Designing a minibinder for a DUF6922 domain-containing protein

The target is a DUF6922 domain-containing protein from Bacteroidota, or possibly one domain of it. Its binding site combines strands bearing hydrophobic side chains with loops and helices rich in charged residues, especially arginine.

Target sequence: MKEQTDQNRRVLVVQWKKLAEHSFEIFSSLKNFCENHPAYNYNTLNNYLSKRKIPFENDEIRIERKPVQHRSAQPDLPKHLFWEFDFDKMDWQRSYRTVIERVIERGLPAEWETMINFYSRKRVISALTEDIPYLTDHGMEAACTYFQLSKTQLKCYTRKLLRQEHWN

The starting design is a 68-residue minibinder that meets this site with a helix and four strands.

Starting sequence: FRELVERFAESLRSKGIEILELYIDASSGFALIRILFQTDEGEEELFIDVFREGNSYSLEIFAEPRDR

Predicted complex (target, then binder):
């Protein structure tokens, strides 16, 4: 109990598959899940999850233990990249789109690594493919080279093509 | 997907967790969720990245240190 809060605190992530739309829930433990869902047997699930180290999954449900990771409150990035913002008051988690854009457009290679370590590779790639609306051609090329993506995967590239089609 | 993330947030409230602040930033395939909630030891903050992977989801859960 106390040892889990030190290094490898984990939560139970549950995804329900049979609803009209999928849903997910988070529980503090497998025991807590089974108390809320008595149809599921604790000993059966605990033996499975402990031995296999992979999610339990069938047609109705996916159950997985996930660690609570520890991340810094702020990336070690230079103030000059964000000169127009109040640097000391930046909400680094909420501002990830802006931070990612600036590092891609103006950051040094070490600053790219700082960004990725802070946000995770998955979030940076998701921001590029789903959210960030604009990069220069140079920024797009750099992002595609670094992350091994094609331009058609980038949101900003798709938006650029639509604007050009409209303009023409 | 945004609807699923919002239903998750409602389910937390229905479970009786004392949520002080809830922030959701969702796009078509990614959501950032920030939960500030009350515990016996004070306020606790948790972040969740939700990634859509086809018909399922991948979640990454993390916390930040309190020092500034």
């Amino acid at each position: 109990m106390k040892e889990q809060t030190d290094q490898n605190r984990r939560v139970l992530v549950v995804q329900w598959k049979k609803l009209a739309e999928h849903s997910f829930e988070i529980f503090s433990s497998l025991k807590n899940f089974c108390e809320n869902h008595p149809a599921y047997n604790y000993n059966t699930l605990n033996n499975y999850l402990s031995k296999r180290k992979i999610p339990f999954e069938n047609d109705e449900i996916r159950i997985e233990r996930k660690p609570v990771q520890h991340r810094s409150a702020q990336p070690d990035l230079p103030k000059h990249l964000f000169w127009e913002f109040d640097f000391d008051k930046m909400d680094w988690q909420r501002s990830y789109r802006t931070v990612i854009e600036r590092v891609i457009e103006r950051g040094l290679p070490a600053e790219w690594e700082t960004m990725i370590n802070f946000y995770s590779r998955k979030r940076v790639i998701s921001a590029l493919t789903e959210d960030i609306p604009y990069l220069t051609d140079h920024g797009m090329e750099a992002a595609c080279t670094y992350f091994q993506l094609s331009k058609t995967q980038l949101k900003c590239y798709t938006r650029k093509l639509l604007r050009q089609e409209h303009w023409n | 997907f945004r609807e699923l993330v919002e239903r998750f947030a409602e389910s937390l409230r229905s479970k009786g967790i004392e949520i002080l602040e809830l922030y959701i930033d969702a796009s078509s395939g990614f959501a950032l969720i920030r939960i500030l909630f009350q515990t016996d030891e004070g306020e606790e903050e948790l972040f969740i990245d939700v990634f859509r992977e086809g018909n399922s989801y991948s979640l990454e859960i993390f916390a930040e240190p309190r020092d500034r």

All structures and binding effects here are computed from predictions of the interface, not measured. Each mutant is made from, and compared with, the best design so far, called the baseline.

1. With R7N/E60Y, the binder is predicted to hold the target about as tightly as before. Binder R7 lies against target E21 and hydrogen-bonds to the backbone of H22, while the shorter asparagine only grazes that loop. Binder Y60 trades the glutamate's links to target K66 and Q69 for a hydrogen bond to K122. The baseline stays.

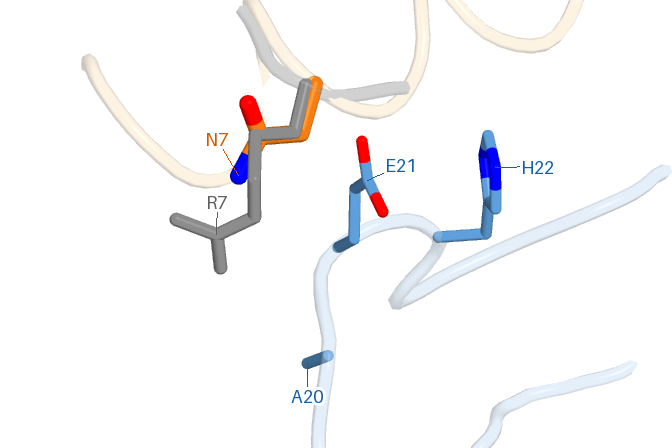
Binder R7N beside target A20, E21 and H22, with the old side chain gray, the new one orange and target residues blue. The close-ups each come from a single predicted structure, whose polar contacts are dashed; a bond that most other predictions lack is treated as absent in the text.

2. Against the target, the D49E/R66E mutant is predicted to outperform the baseline. Binder D49 forms a salt bridge with target R123, and glutamate, one carbon longer, reaches R71 as well. Binder position 66 has no stable contact before or after. The extra reach is a plausible explanation, though the substitutions are not tested separately. Both are carried forward.

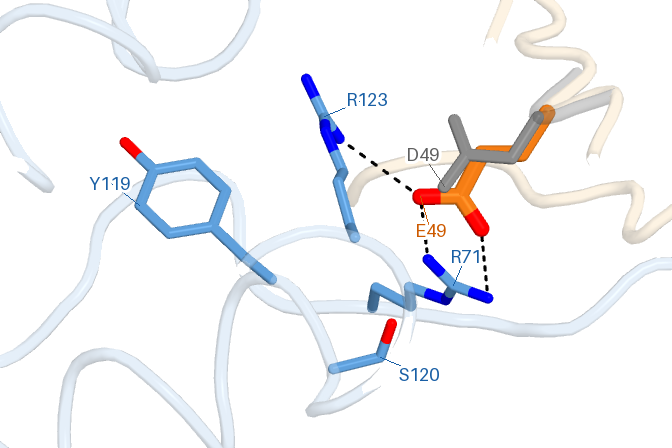
Binder D49E with target R71, Y119, S120 and R123.

3. The computed verdict on F8V/I48R/L59Y is much weaker binding. In the baseline, binder F8, I48 and L59 cover the hydrophobic patch around target F24 and I26. The mutant cannot be placed reliably, so its contacts are unknown. Removing an aromatic ring and bringing a charge onto a greasy surface could both be costly. None of the substitutions is kept.

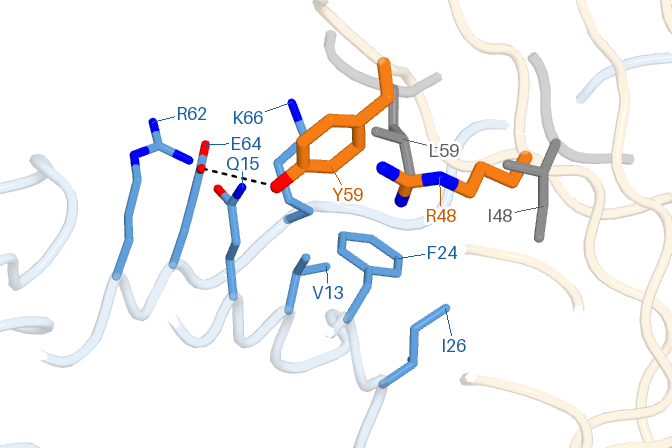
Binder L59Y and I48R with target residues including V13, F24, I26 and K66.

4. L4F/K15N/E49D is expected to lower affinity for the target. Binder F4 keeps the leucine's contact with target F24 but not S23, and binder N15 meets target E25 and the F24 backbone where lysine touched F27. Returning to aspartate at binder position 49 gives up the salt bridge to target R123. That fits the idea that length matters there, without isolating it, and the baseline stands.

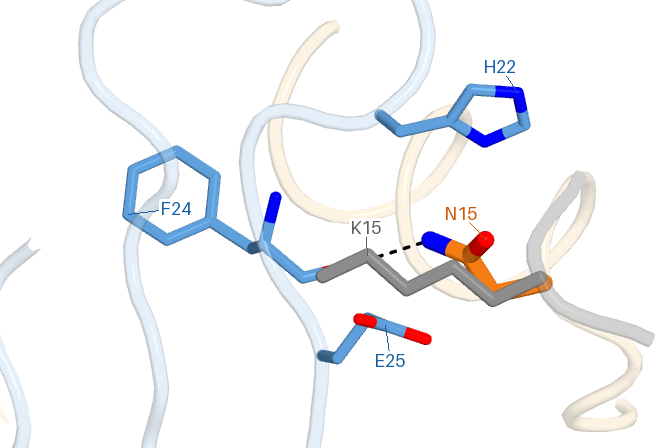
Binder K15N near target H22, F24 and E25, with the old binder laid onto the new pose.

5. For binding to the target, R34E/F47Q/F62W is predicted to be beneficial. At binder position 34, glutamate turns a like-charge pairing with target R94 into a salt bridge, although the reverse happens with target D91. Binder Q47 hydrogen-bonds to target R71 where phenylalanine lay against Q93, and the broader ring of binder W62 covers target H70 as well as Q69 and R71. Any of these may contribute, and all join the baseline.

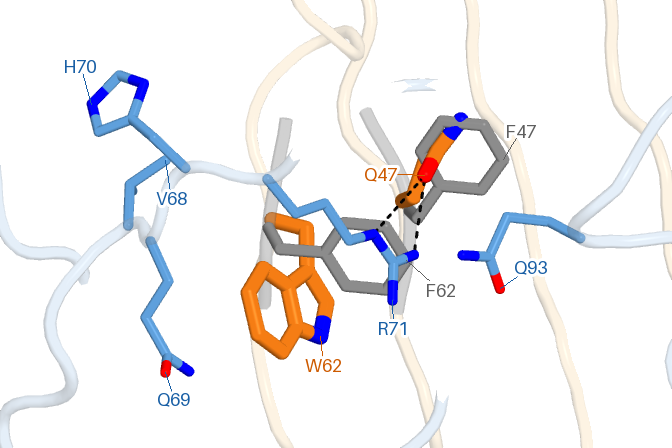
Binder F62W and F47Q with target V68, Q69, H70, R71 and Q93.

6. In the modelled complex, L59Y/W62S is an affinity-reducing change. Binder Y59 retains the leucine's contacts and adds a hydrogen bond to target E64. Binder S62 hydrogen-bonds to target R71 but no longer covers H70. The whole binder shifts, and its L4 leaves target S23 and F24. The new polar contacts may not repay the lost packing, and the mutant is set aside.

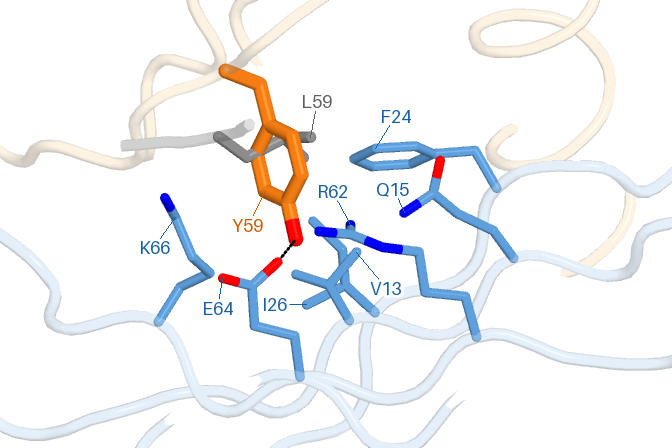
Binder L59Y among target residues including V13, F24, E64 and K66.

7. With K15N alone, the binder is predicted to grip the target more tightly. Binder K15 forms a salt bridge with target E25, hydrogen-bonds to the I26 backbone and touches F27, whereas asparagine makes no lasting contact. Elsewhere, binder Y57 settles against target F24, but the contacts do not readily explain the gain. K15N is kept, and its success suggests that the trouble in mutant 4 comes from the accompanying substitutions.

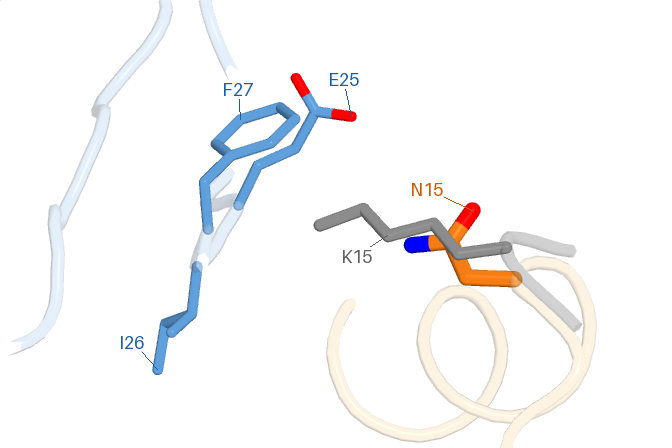
Binder K15N beside target E25, I26 and F27.

8. Against the target, the F1M/S28P/E43P mutant performs better than the baseline in the prediction. Binder P28 rests against target E130, replacing the serine's hydrogen bond, while binder positions 1 and 43 have no consistent target contact in either version. Binder Y57 also leaves target F24. Proline may help by stiffening the loop at position 28, though the contacts cannot establish that. All three substitutions enter the baseline.

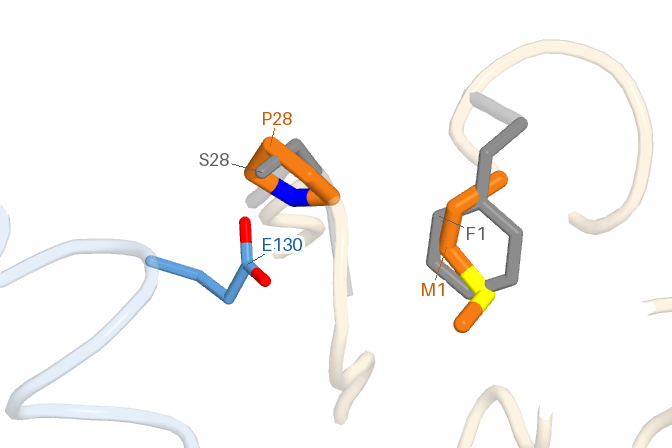
Binder S28P and F1M, shown with target E130.

9. For L4M/Y23W/W62H, the computed verdict is a large loss of binding. Binder M4 lacks the leucine's contact with target S23, and binder W23 lies against target R94 as tyrosine does. Binder H62 touches only target R71, giving up Q69 and H70. The pose shifts, and binder S27, P28 and V50 lose contacts too. The smaller ring at position 62 is one possible cause. The baseline is retained.

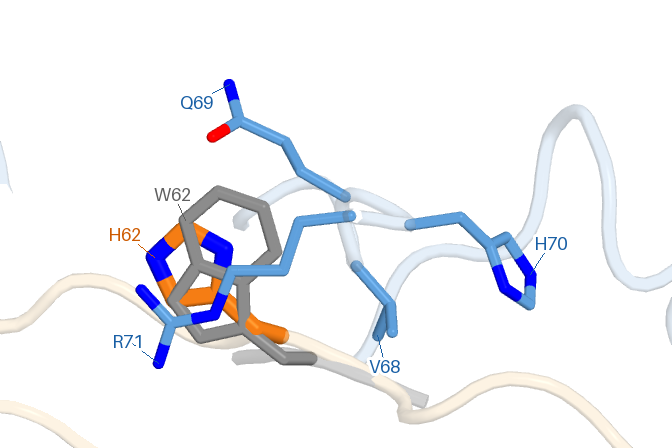
Binder W62H with target V68, Q69, H70 and R71.

10. D25Q/I48W/W62Y is expected to reduce affinity. Binder Q25 touches target Y96 and R97 but lacks the charge for the aspartate's salt bridge to R97. Despite its size, binder W48 only brushes target I26, which isoleucine packs against, and binder Y62 misses target H70. Each substitution gives something up, so the loss cannot be assigned to one, and none is kept.

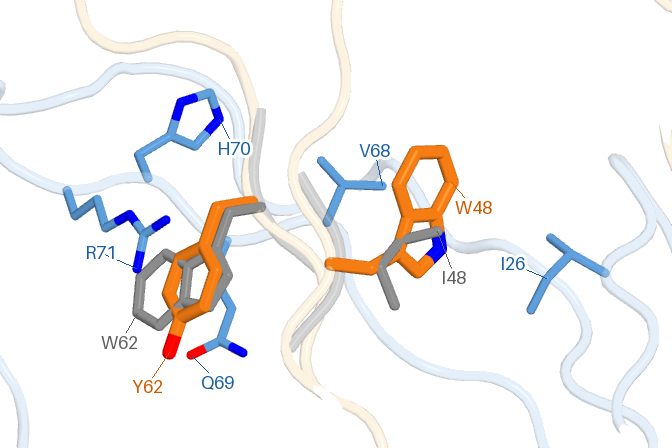
Binder W62Y and I48W with target I26, V68, Q69, H70 and R71.

11. For binding, E44P/S58N/L59K is predicted to be severely detrimental, and no dependable pose emerges. In the baseline, binder E44 pairs with target R9, binder S58 skims target K122, and binder L59 sits against target V13 and F24. Proline removes a charge and may distort its strand, while lysine brings a charge to a hydrophobic patch. Either could matter, and the baseline is unchanged.

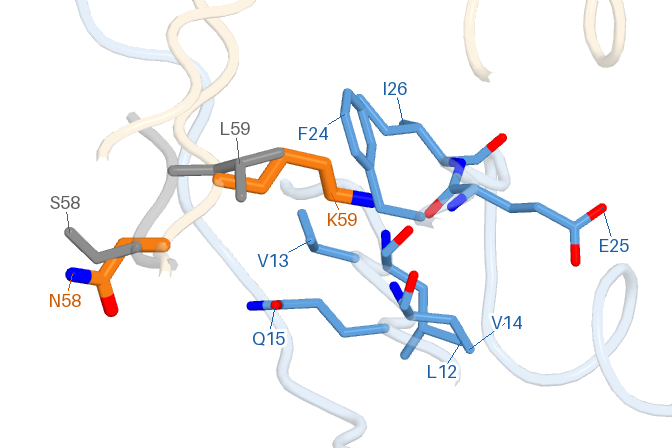
Binder L59K and S58N laid onto the earlier design's pose, near target V13, Q15, F24 and I26.

12. For the modelled complex, I48L/W62R/R68V is a strongly affinity-reducing change, leaving the binder's placement uncertain. Beforehand, binder I48 contacts target I26, binder W62 spans target Q69 to R71, and binder R68 hardly reaches target S72. An arginine at binder position 62 might be repelled by target R71, and leucine's different branching might fit poorly at position 48. The mutant is dropped.

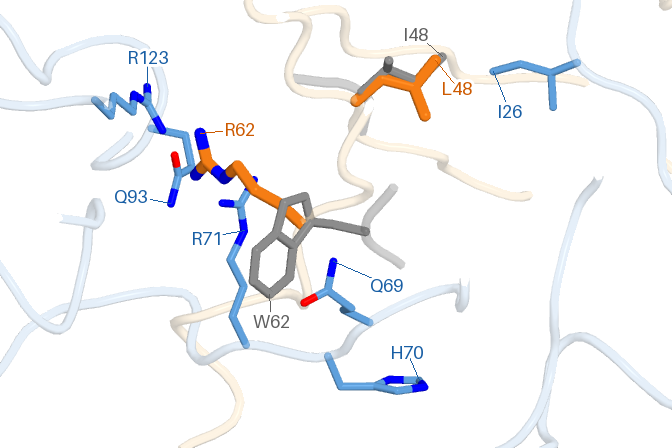
Binder W62R and I48L laid onto the earlier design's pose, near target I26, Q69, H70 and R71.

13. With N15H/W62T/A63H, the binder is predicted to bind far less tightly. Binder H15 reaches target F27, and binder H63 touches target T5 while keeping its backbone bond to Q69. Binder T62 hydrogen-bonds to target R71 but loses the packing against Q69, and a backbone bond between binder E66 and target R71 disappears. These losses may outweigh the added contacts. The baseline holds.

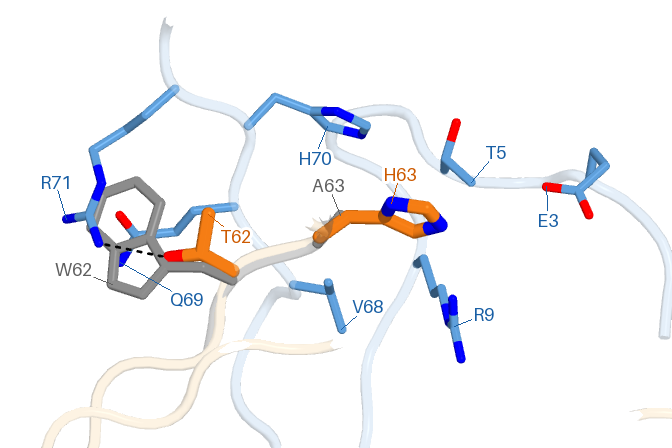
Binder W62T and A63H with target residues including T5, Q69, H70 and R71.

14. Against the target, the S27H/E34H/F51D mutant is predicted to fare far worse than the baseline, with no trustworthy complex to inspect. In the baseline, binder S27 touches target D131, binder E34 pairs with target R94, and binder F51 lies along target K122 and R123. Aspartate might seem suited to those last residues, but their long hydrocarbon stems may favor a ring. The other substitutions could also be responsible, and none is adopted.

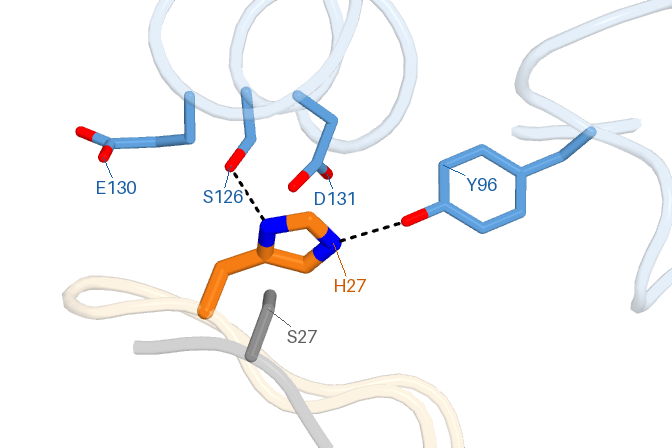
Binder S27H with target Y96, S126, E130 and D131.

15. The computed verdict on L59Y alone is that binding holds about steady. Like leucine, binder Y59 packs against target V13 and F24 and hydrogen-bonds through its backbone to K66, and it also reaches Q15. The baseline keeps leucine. This tolerance points to F8V, I48R or both as the likely problem in mutant 3, and to W62S in mutant 6.

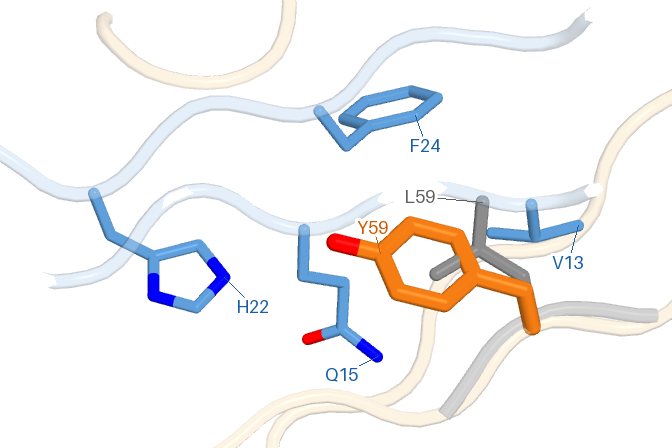
Binder L59Y with target V13, Q15, H22 and F24.

16. E3L/V50Y/E66Q is expected to weaken binding. Binder position 3 goes from no stable contact to grazing target E21, and binder Y50 meets target F24 as valine does. Binder E66 makes backbone hydrogen bonds with target R71 and A73, but Q66 only brushes R71. Bonds from binder R7, Y57 and E60 are also lost, suggesting a disturbance beyond the substituted sites. The baseline remains.

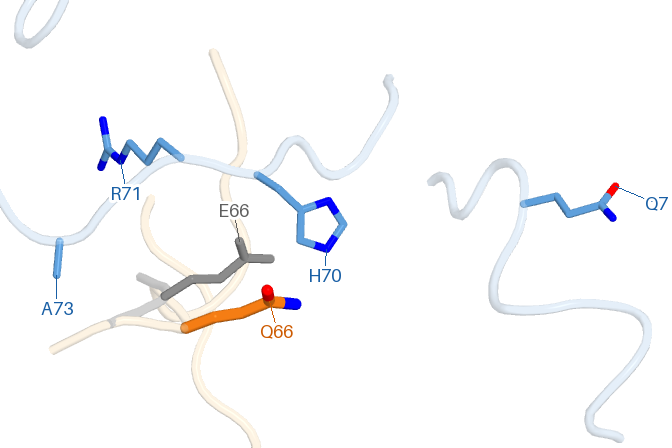
Binder E66Q with target Q7, H70, R71 and A73.

The best design overall is mutant 8, which carries F1M/K15N/S28P/R34E/E43P/F47Q/D49E/F62W/R66E relative to the start. Its interface is modelled with confidence, and it is predicted to bind far better than the starting design.

Final sequence: MRELVERFAESLRSNGIEILELYIDASPGFALIEILFQTDEGPEELQIEVFREGNSYSLEIWAEPEDR

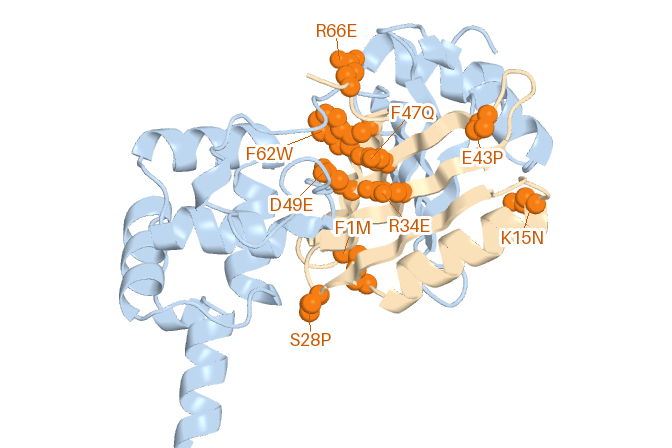
The final complex, with the target pale blue, the binder pale orange and side chains that differ from the start as orange spheres.

The predictions favor a binder that covers target V11, V13, F24 and I26 with hydrophobic side chains, here binder L4, F8, I48, V50, L59 and I61, with tyrosine tolerated at 59. They also favor backbone pairing from binder I61, A63 and E66 to the target loop running from Q69 to A73. Beside that loop, tryptophan appears to suit binder position 62. Every mutant that replaces it fares worse, although each has other substitutions too.

Around this core, the favored design meets the target's positive charges with acids: binder D25 with target R97, E34 with R94, E44 with R9, E53 with K122, and E49 with both R71 and R123. Binder F30 and F51 add aromatic packing against the target's helices, and binder position 15 does better with asparagine than lysine despite losing a salt bridge. As far as the combined substitutions can show, the things to avoid are positive charges at binder positions 48 and 59, the loss of the rings at 8 and 51, a smaller or positively charged side chain at 62, and changes that loosen the backbone pairing.